Client: The target is the Fe-S cluster assembly iron-binding protein IscA from Micrococcales: MLTVTDNAQAAVKGLTADQTLPESAGLRLSLADDPGKLEVAVVSQPQPTDQVVAGSDANVYVAEDCAEVLEDQTLDAGQTADGIGFSLVPQHAG

The starting nanobody, numbered sequentially along its chain, is: QVQLQESGGGLVEAGGSLRLSCLGSGLLSSLLAVGWFRQAPGKEREFVASIRHVDGKINYADSVKGRFTISRDNAKNTVYLQMSSLKPEDTAVYYCAGSWGFGYDVWGQGTQVTVSS

Structure prediction before any mutation:
């Protein structure tokens, strides 16, 4: 199961803080057009087949197509030159 | 943990062909994508080709389209780069790399390809 750091949870909460968004609003990870990239989007609710990441206070959703690849990863976030940036870190080192 | 090891580099005449291999110590299918990059002396590393595990989606740099083919053999846990119509400007160290989705974080040691005129 993908895990989410405190930094990433805070980032998602910031991105979904808009009063017009429902409580189910969250960050969705899915496949991008570039083979080496994931798409990151704010959505109002998960798709029916999305994995809902357990143990995260902020709503994080993983598209079915990339759930297996993310099973052993941790979603992290930090400040970049262009604002908030997300990254993945392996849960286990080898 | 996935470690990558390239092989198949060497000296080849212009117009020739060469196949590079990227072998994983762990399953390559645990990565979102595997790509090939190259770095010529005095230049920045550049993207060559990539293949995504889940759907087989492929991308090529414009400079190699029609000449290079990336492919994967799951049974052998190997990704290949078939290079054809090689030119002296293809001379570089070629690297295999793996991506989890936010960039290429796993890198091999590189294999030298030298194309003589």
């Amino acid at each position: 199961m993908l895990t989410v750091t405190d930094n990433a949870q805070a980032a998602v909460k910031g991105l979904t803080a808009d009063q017009t968004l429902p409580e189910s609003a969250g960050l969705r990870l899915s496949l991008a057009d570039d083979p080496g990239k994931l798409e990151v989007a704010v959505v109002s609710q998960p798709q029916p087949t999305d994995q809902v990441v357990a143990g995260s206070d902020a709503n994080v959703y993983v598209a079915e197509d990339c759930a297996e690849v993310l099973e052993d990863q941790t979603l992290d976030a930090g400040q970049t030159a262009d604002g908030i940036g997300f990254s993945l870190v392996p849960q286990h080192a080898g | 943990q996935v470690q990558l090891q390239e092989s198949g580099g060497g000296l080849v005449e212009a117009g020739g062909s060469l196949r590079l291999s990227c072998l994983g110590s762990g399953l390559l299918s645990s990565l979102l994508a595997v790509g090939w990059f190259r770095q010529a002396p005095g230049k920045e590393r550049e993207f060559v080709a990539s293949i995504r595990h889940v759907d087989g989606k492929i991308n090529y740099a414009d400079s190699v389209k029609g000449r290079f083919t990336i492919s994967r053999d799951n049974a052998k846990n190997t990704v290949y780069l078939q290079m054809s119509s090689l030119k002296p400007e293809d001379t570089a160290v070629y690297y295999c790399a793996g991506s989890w989705g936010f960039g290429y974080d796993v890198w091999g040691q590189g294999t030298q390809v030298t194309v003589s005129s």

Consultant: All structures are computed, and every outcome reflects a predicted interface score rather than a measurement.

Client: What happens with binder Gly101 to Gln, in CDR3?

Consultant: It ranks far worse than the starting design, which remains the template, meaning the best design so far. Gly101 forms a backbone-to-backbone hydrogen bond with target Leu38, while the glutamine variant has no reliable pose. That close approach may leave no room for a side chain.

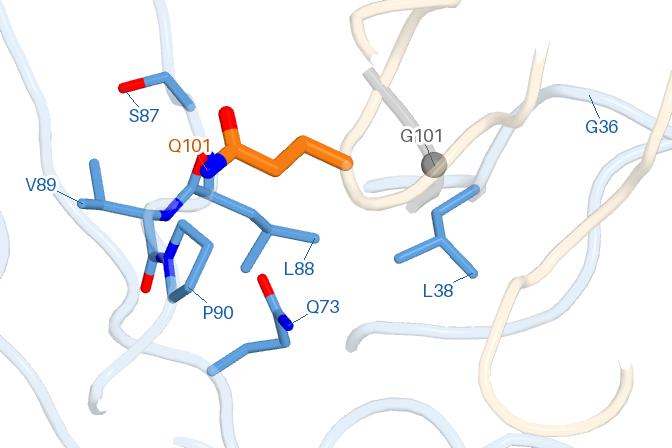
Gly101 to Gln on the template's pose, with the old residue gray, the new orange, and target residues, including Leu38 and Leu88, blue. Dashes in these pictures mark polar contacts in a single prediction; only those that persist from model to model count as bonds in the text.

Client: And binder Arg52 to Asp, in CDR2?

Consultant: This is expected to hurt greatly. Arginine lies against target Leu31 and Pro35 and hydrogen-bonds to the backbone of target Ala32. The variant's placement is uncertain, but aspartate has neither the reach nor the donor groups to imitate that.

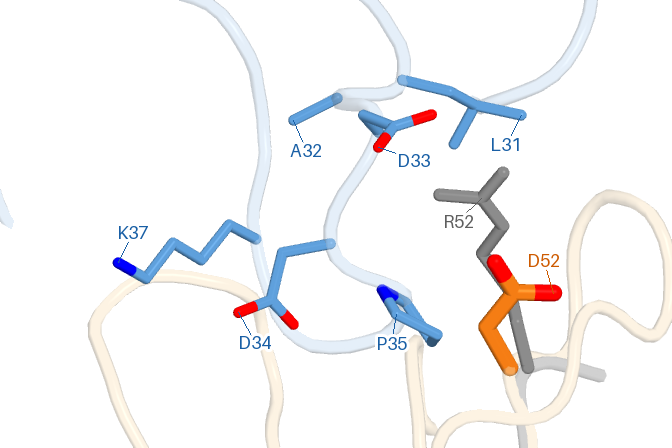
Arg52 to Asp on the template's pose, near target Leu31, Ala32 and Pro35.

Client: What about binder Gly101 to Ala?

Consultant: It is a far poorer predicted binder, with no dependable pose. Even a methyl group seems too much beside target Leu38, or the loop may need a backbone conformation that favors glycine.

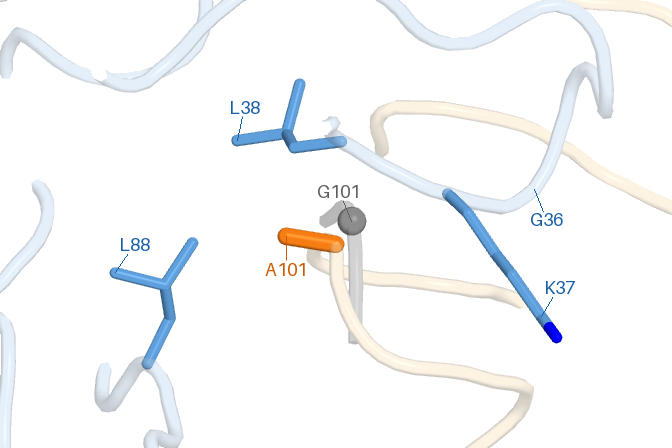
Gly101 to Ala, with target Gly36, Lys37, Leu38 and Leu88.

Client: How does binder Arg52 to Phe fare?

Consultant: By the score it is far inferior, and its contacts are uncertain. A ring could in principle cover target Leu31 and Pro35, but it cannot donate arginine's hydrogen bond to Ala32, so bulk alone appears insufficient.

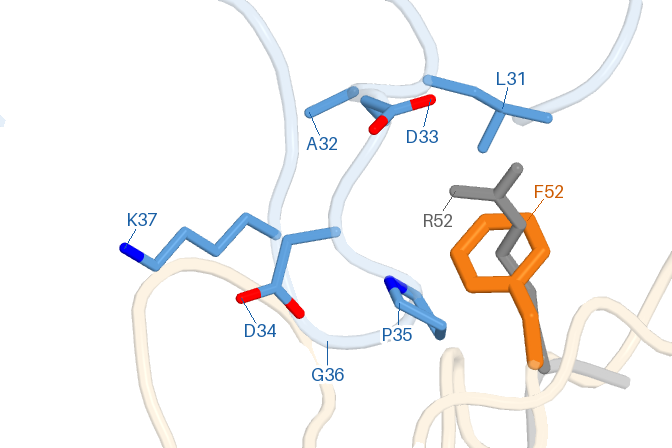
Arg52 to Phe on the template's pose, beside target Leu31 through Lys37.

Client: The next step is binder Ser99 to Gln, in CDR3.

Consultant: That is expected to be a much weaker binder. Serine nestles against target Gly36 and hydrogen-bonds to its backbone. Glutamine gives no trustworthy pose; although also polar, it is probably too long for this spot.

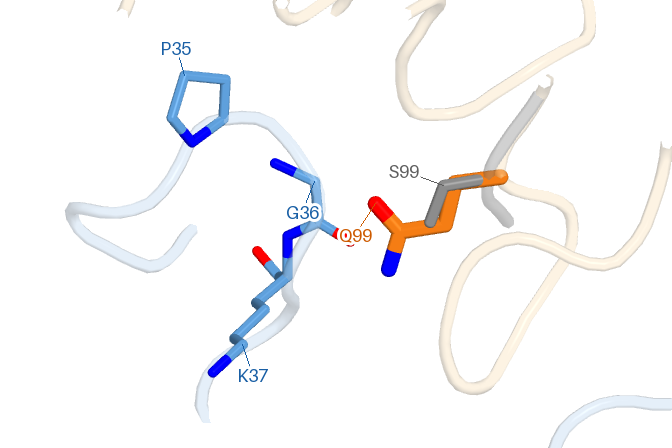
Ser99 to Gln on the template's pose, with target Pro35, Gly36 and Lys37.

Client: What does binder Gly101 to Leu do?

Consultant: It ranks far worse, and the model cannot place it with confidence. A hydrophobic side chain apparently disturbs the backbone pairing with target Leu38 just as a polar one does.

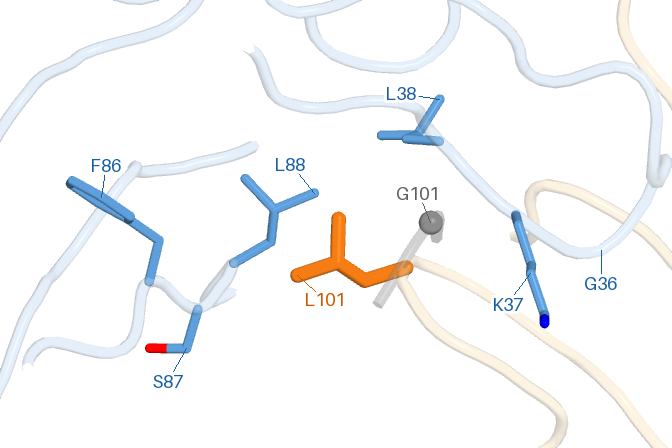
Gly101 to Leu, with target Leu38, Phe86 and Leu88.

Client: And binder Ala33 to Lys, in CDR1?

Consultant: The edit is expected to hurt badly. Alanine only grazes target Pro35 and Gly36, and lysine leaves the pose unresolved. A long, charged side chain may crowd this loop, so light contact need not mean spare room.

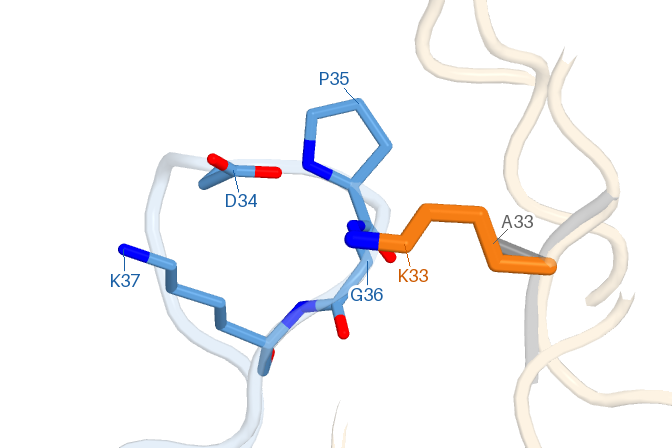
Ala33 to Lys on the template's pose, beside target Asp34 through Lys37.

Client: How about binder Leu32 to Trp, also in CDR1?

Consultant: It ranks about the same, so the template keeps leucine, which rests on target Lys37, Leu38 and Val69. Tryptophan hydrogen-bonds to the target's Pro35 backbone and touches its Gly36, Leu38, Val69, Leu70, Gln73 and Leu88.

The pose shifts: binder Ala33 and Trp100 gain contacts with target Gly36 and Ser87 respectively, and binder Ser50 hydrogen-bonds to target Asp34. However, binder Arg52 lets go of target Leu31 and Ala32, and binder Lys57 loses its packing against target Asp33. Gains and losses seem to cancel.

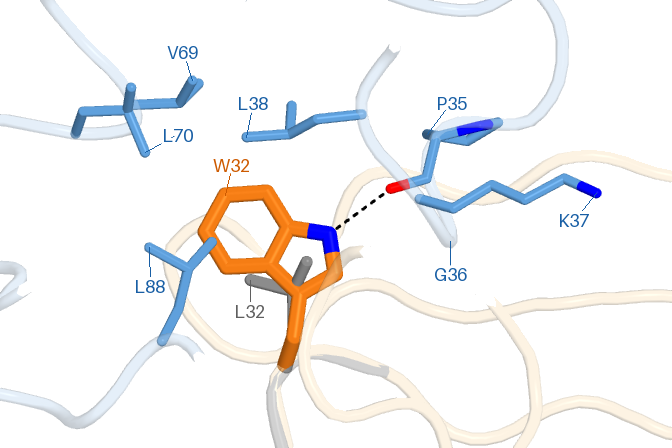
Leu32 to Trp, with the old binder overlaid on the new pose, near target Pro35, Leu38 and Val69.

Client: What comes of binder Arg52 to Met?

Consultant: It is a much poorer predicted binder, lacking a reliable pose. Methionine mimics arginine's flexible stem but not its charged, hydrogen-bonding tip. Together with aspartate and phenylalanine, this suggests that the tip matters, perhaps through its bond to target Ala32.

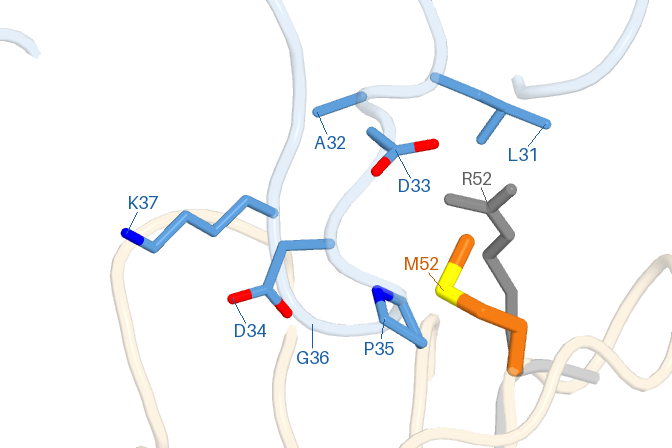
Arg52 to Met on the template's pose, with target Leu31, Ala32 and Pro35.

Client: And binder Leu32 to Ser?

Consultant: This step ranks far worse, and no convincing arrangement emerges. Small, polar serine probably cannot replace leucine's packing against target Lys37, Leu38 and Val69. Since tryptophan is tolerated, the position seems to need hydrophobic bulk.

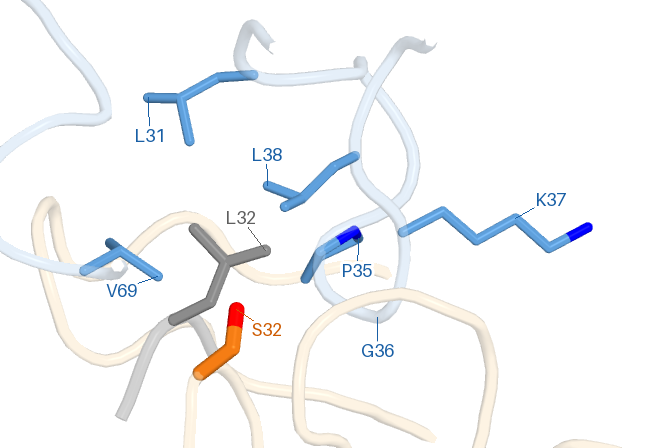
Leu32 to Ser, with target Lys37, Leu38 and Val69.

Client: What about binder Phe102 to Val, in CDR3?

Consultant: It is expected to be a weaker binder. The ring sits in a largely hydrophobic patch formed by target Leu38, Val40, Leu75, Phe86, Ser87 and Leu88. Valine's contacts cannot be trusted, but it is likely too short to fill that space.

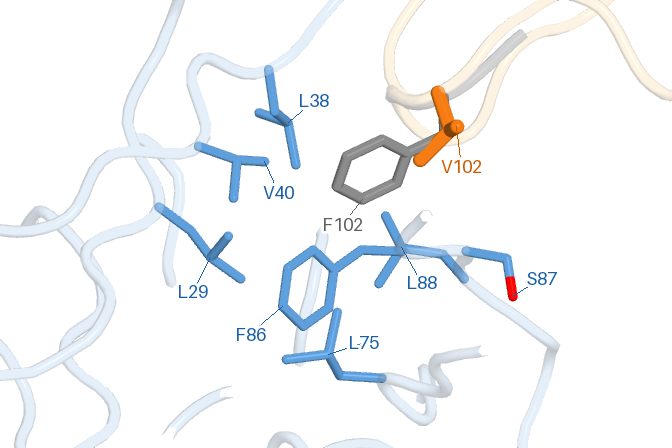
Phe102 to Val, among target Leu38, Val40, Leu75, Phe86 and Leu88.

Client: How does binder Lys57 to Asp, in CDR2, compare?

Consultant: It is far inferior by the score. Lysine lies along target Asp33 and Pro35, forming a salt bridge with the former. The variant has no settled pose, plausibly because reversing the charge turns attraction into repulsion.

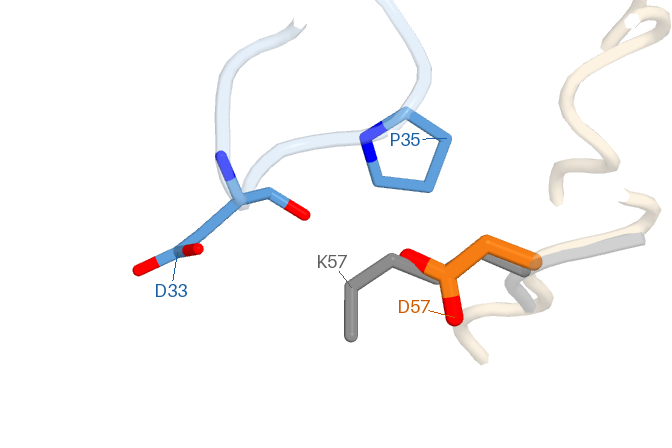
Lys57 to Asp, with target Asp33 and Pro35.

Client: And binder Ser30 to Arg, in CDR1?

Consultant: This edit is expected to help, and it enters the template. Serine merely brushes target Val69, whereas arginine forms a salt bridge with target Asp72. Binder Tyr104 also gains contact with target Gly36. Arginine's length and positive charge probably let it use an acidic partner beyond serine's reach.

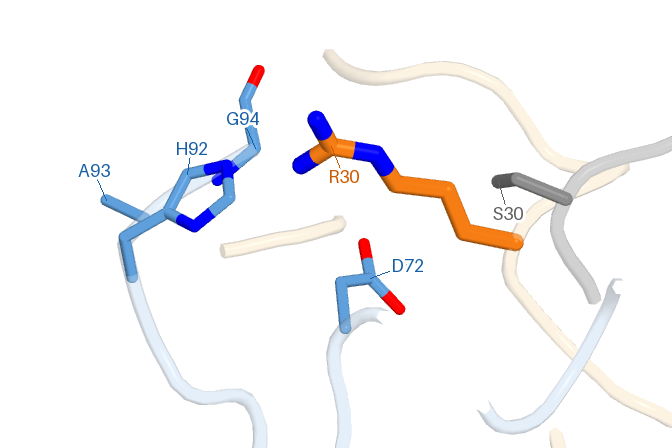
Ser30 to Arg, with target Asp72, His92, Ala93 and Gly94.

Client: What does binder Ile58 to Thr, in CDR2, do?

Consultant: It ranks about level with the new template and is not kept. Either residue only skims target Pro35, which may explain the indifference. Binder Lys57 adds a hydrogen bond to the backbone of target Asp33, without evident benefit.

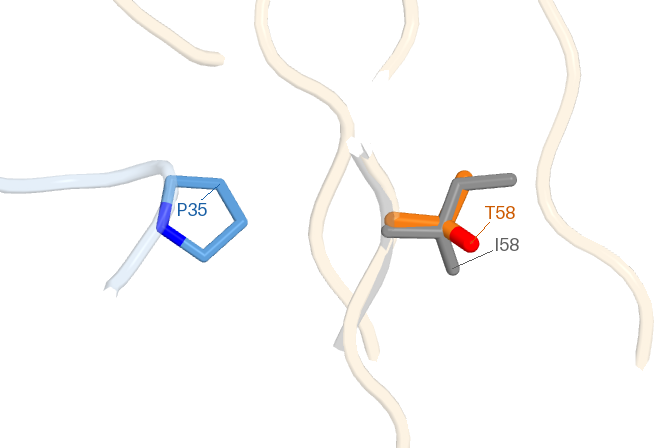
Ile58 to Thr, beside target Pro35.

Client: The next step is binder Arg30 to Met.

Consultant: That is a far poorer predicted binder, so arginine stays. The salt bridge to target Asp72 disappears, and methionine makes only glancing contact with target Gln73. Binder Leu32 gains packing against target Gly36 and Val69, but this does not compensate. Charge, more than length, seems to be what counts.

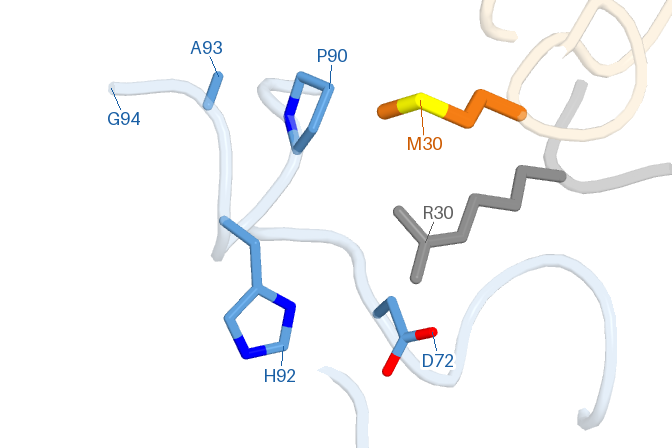
Arg30 to Met, with target Asp72, Pro90 and His92.

Client: How about binder Gly101 to Glu?

Consultant: It is expected to hurt severely and yields no credible pose. Like glutamine, alanine and leucine, glutamate presumably interferes with glycine's backbone bond to target Leu38.

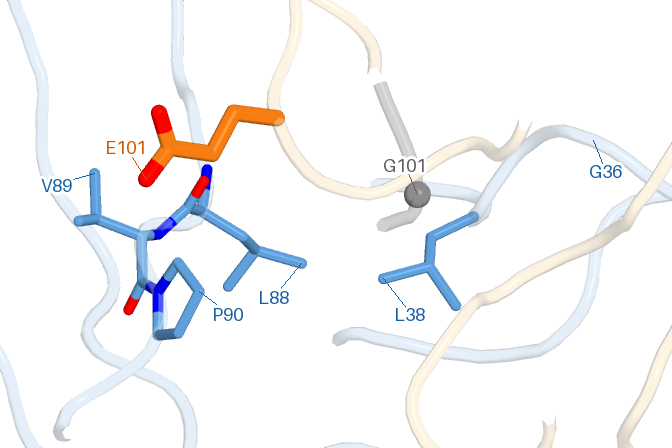
Gly101 to Glu on the template's pose, near target Gly36, Leu38 and Leu88.

Client: And binder Leu32 to Trp, now with Arg30 present?

Consultant: Here it ranks worse, and leucine stays. In place of leucine's contacts with target Lys37 and Leu38, tryptophan makes the same broad contacts and Pro35 backbone bond as before. The pose shifts again, with the same gains for binder Ala33, Ser50 and Trp100.

Binder Arg52 again loses target Leu31 and Ala32, but now the bridge from binder Arg30 to target Asp72 breaks too. That added cost may explain why a previously neutral edit becomes unfavorable.

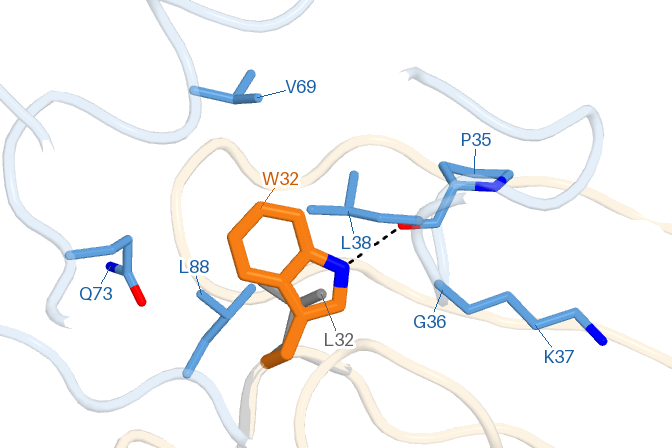
Leu32 to Trp, with the old binder overlaid on the new pose, near target Pro35, Leu38 and Gln73.

Client: What happens with binder Leu31 to Phe, in CDR1?

Consultant: It is superior by the score and becomes the template. Both side chains make only faint contact with target Val69, so the contacts do not explain the gain.

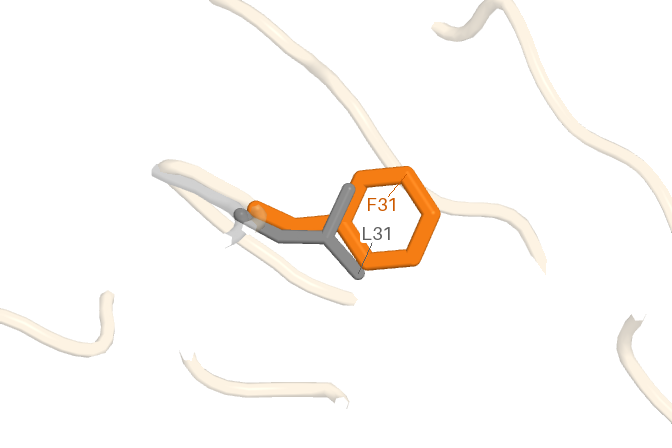
Binder Leu31 to Phe, with no target residue close enough to be drawn.

Client: Which design is best overall?

Consultant: The one carrying Ser30 to Arg and Leu31 to Phe ranks far better than the start, with a moderately confident predicted interface: QVQLQESGGGLVEAGGSLRLSCLGSGLLSRFLAVGWFRQAPGKEREFVASIRHVDGKINYADSVKGRFTISRDNAKNTVYLQMSSLKPEDTAVYYCAGSWGFGYDVWGQGTQVTVSS

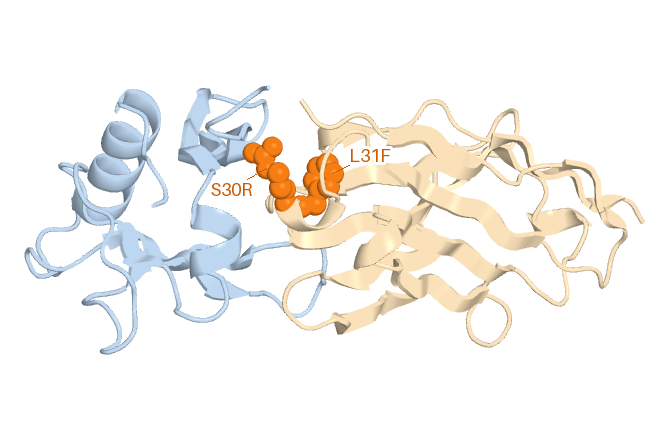
The whole final complex, with the target pale blue, the binder pale orange, and binder Arg30 and Phe31 as orange spheres.

Client: What does this target want from a binder?

Consultant: The predictions favor large hydrophobic side chains on its nonpolar surface: binder Phe102 in the patch around target Leu38 and Phe86, and binder Leu32 against target Lys37 and Leu38. Binder Trp100 covers target Gln73, Leu88 and Pro90, though no step tests it.

They also favor hydrogen bonds to the target's backbone, from binder Gly101, Ser99 and Arg52 to target Leu38, Gly36 and Ala32 respectively. Positive charges suit the acidic sites: binder Arg30 pairs with target Asp72, and binder Lys57 stays against target Asp33, although that salt bridge is absent from the final model. Phenylalanine is preferred at binder position 31, for unclear reasons.

On the binder, the predictions argue against any side chain at 101, long ones at 33 or 99, smaller ones at 32 or 102, and losing the positive charge at 30, 52 or 57. They also caution against bulk such as Trp32, whose new contacts come at the expense of existing ones.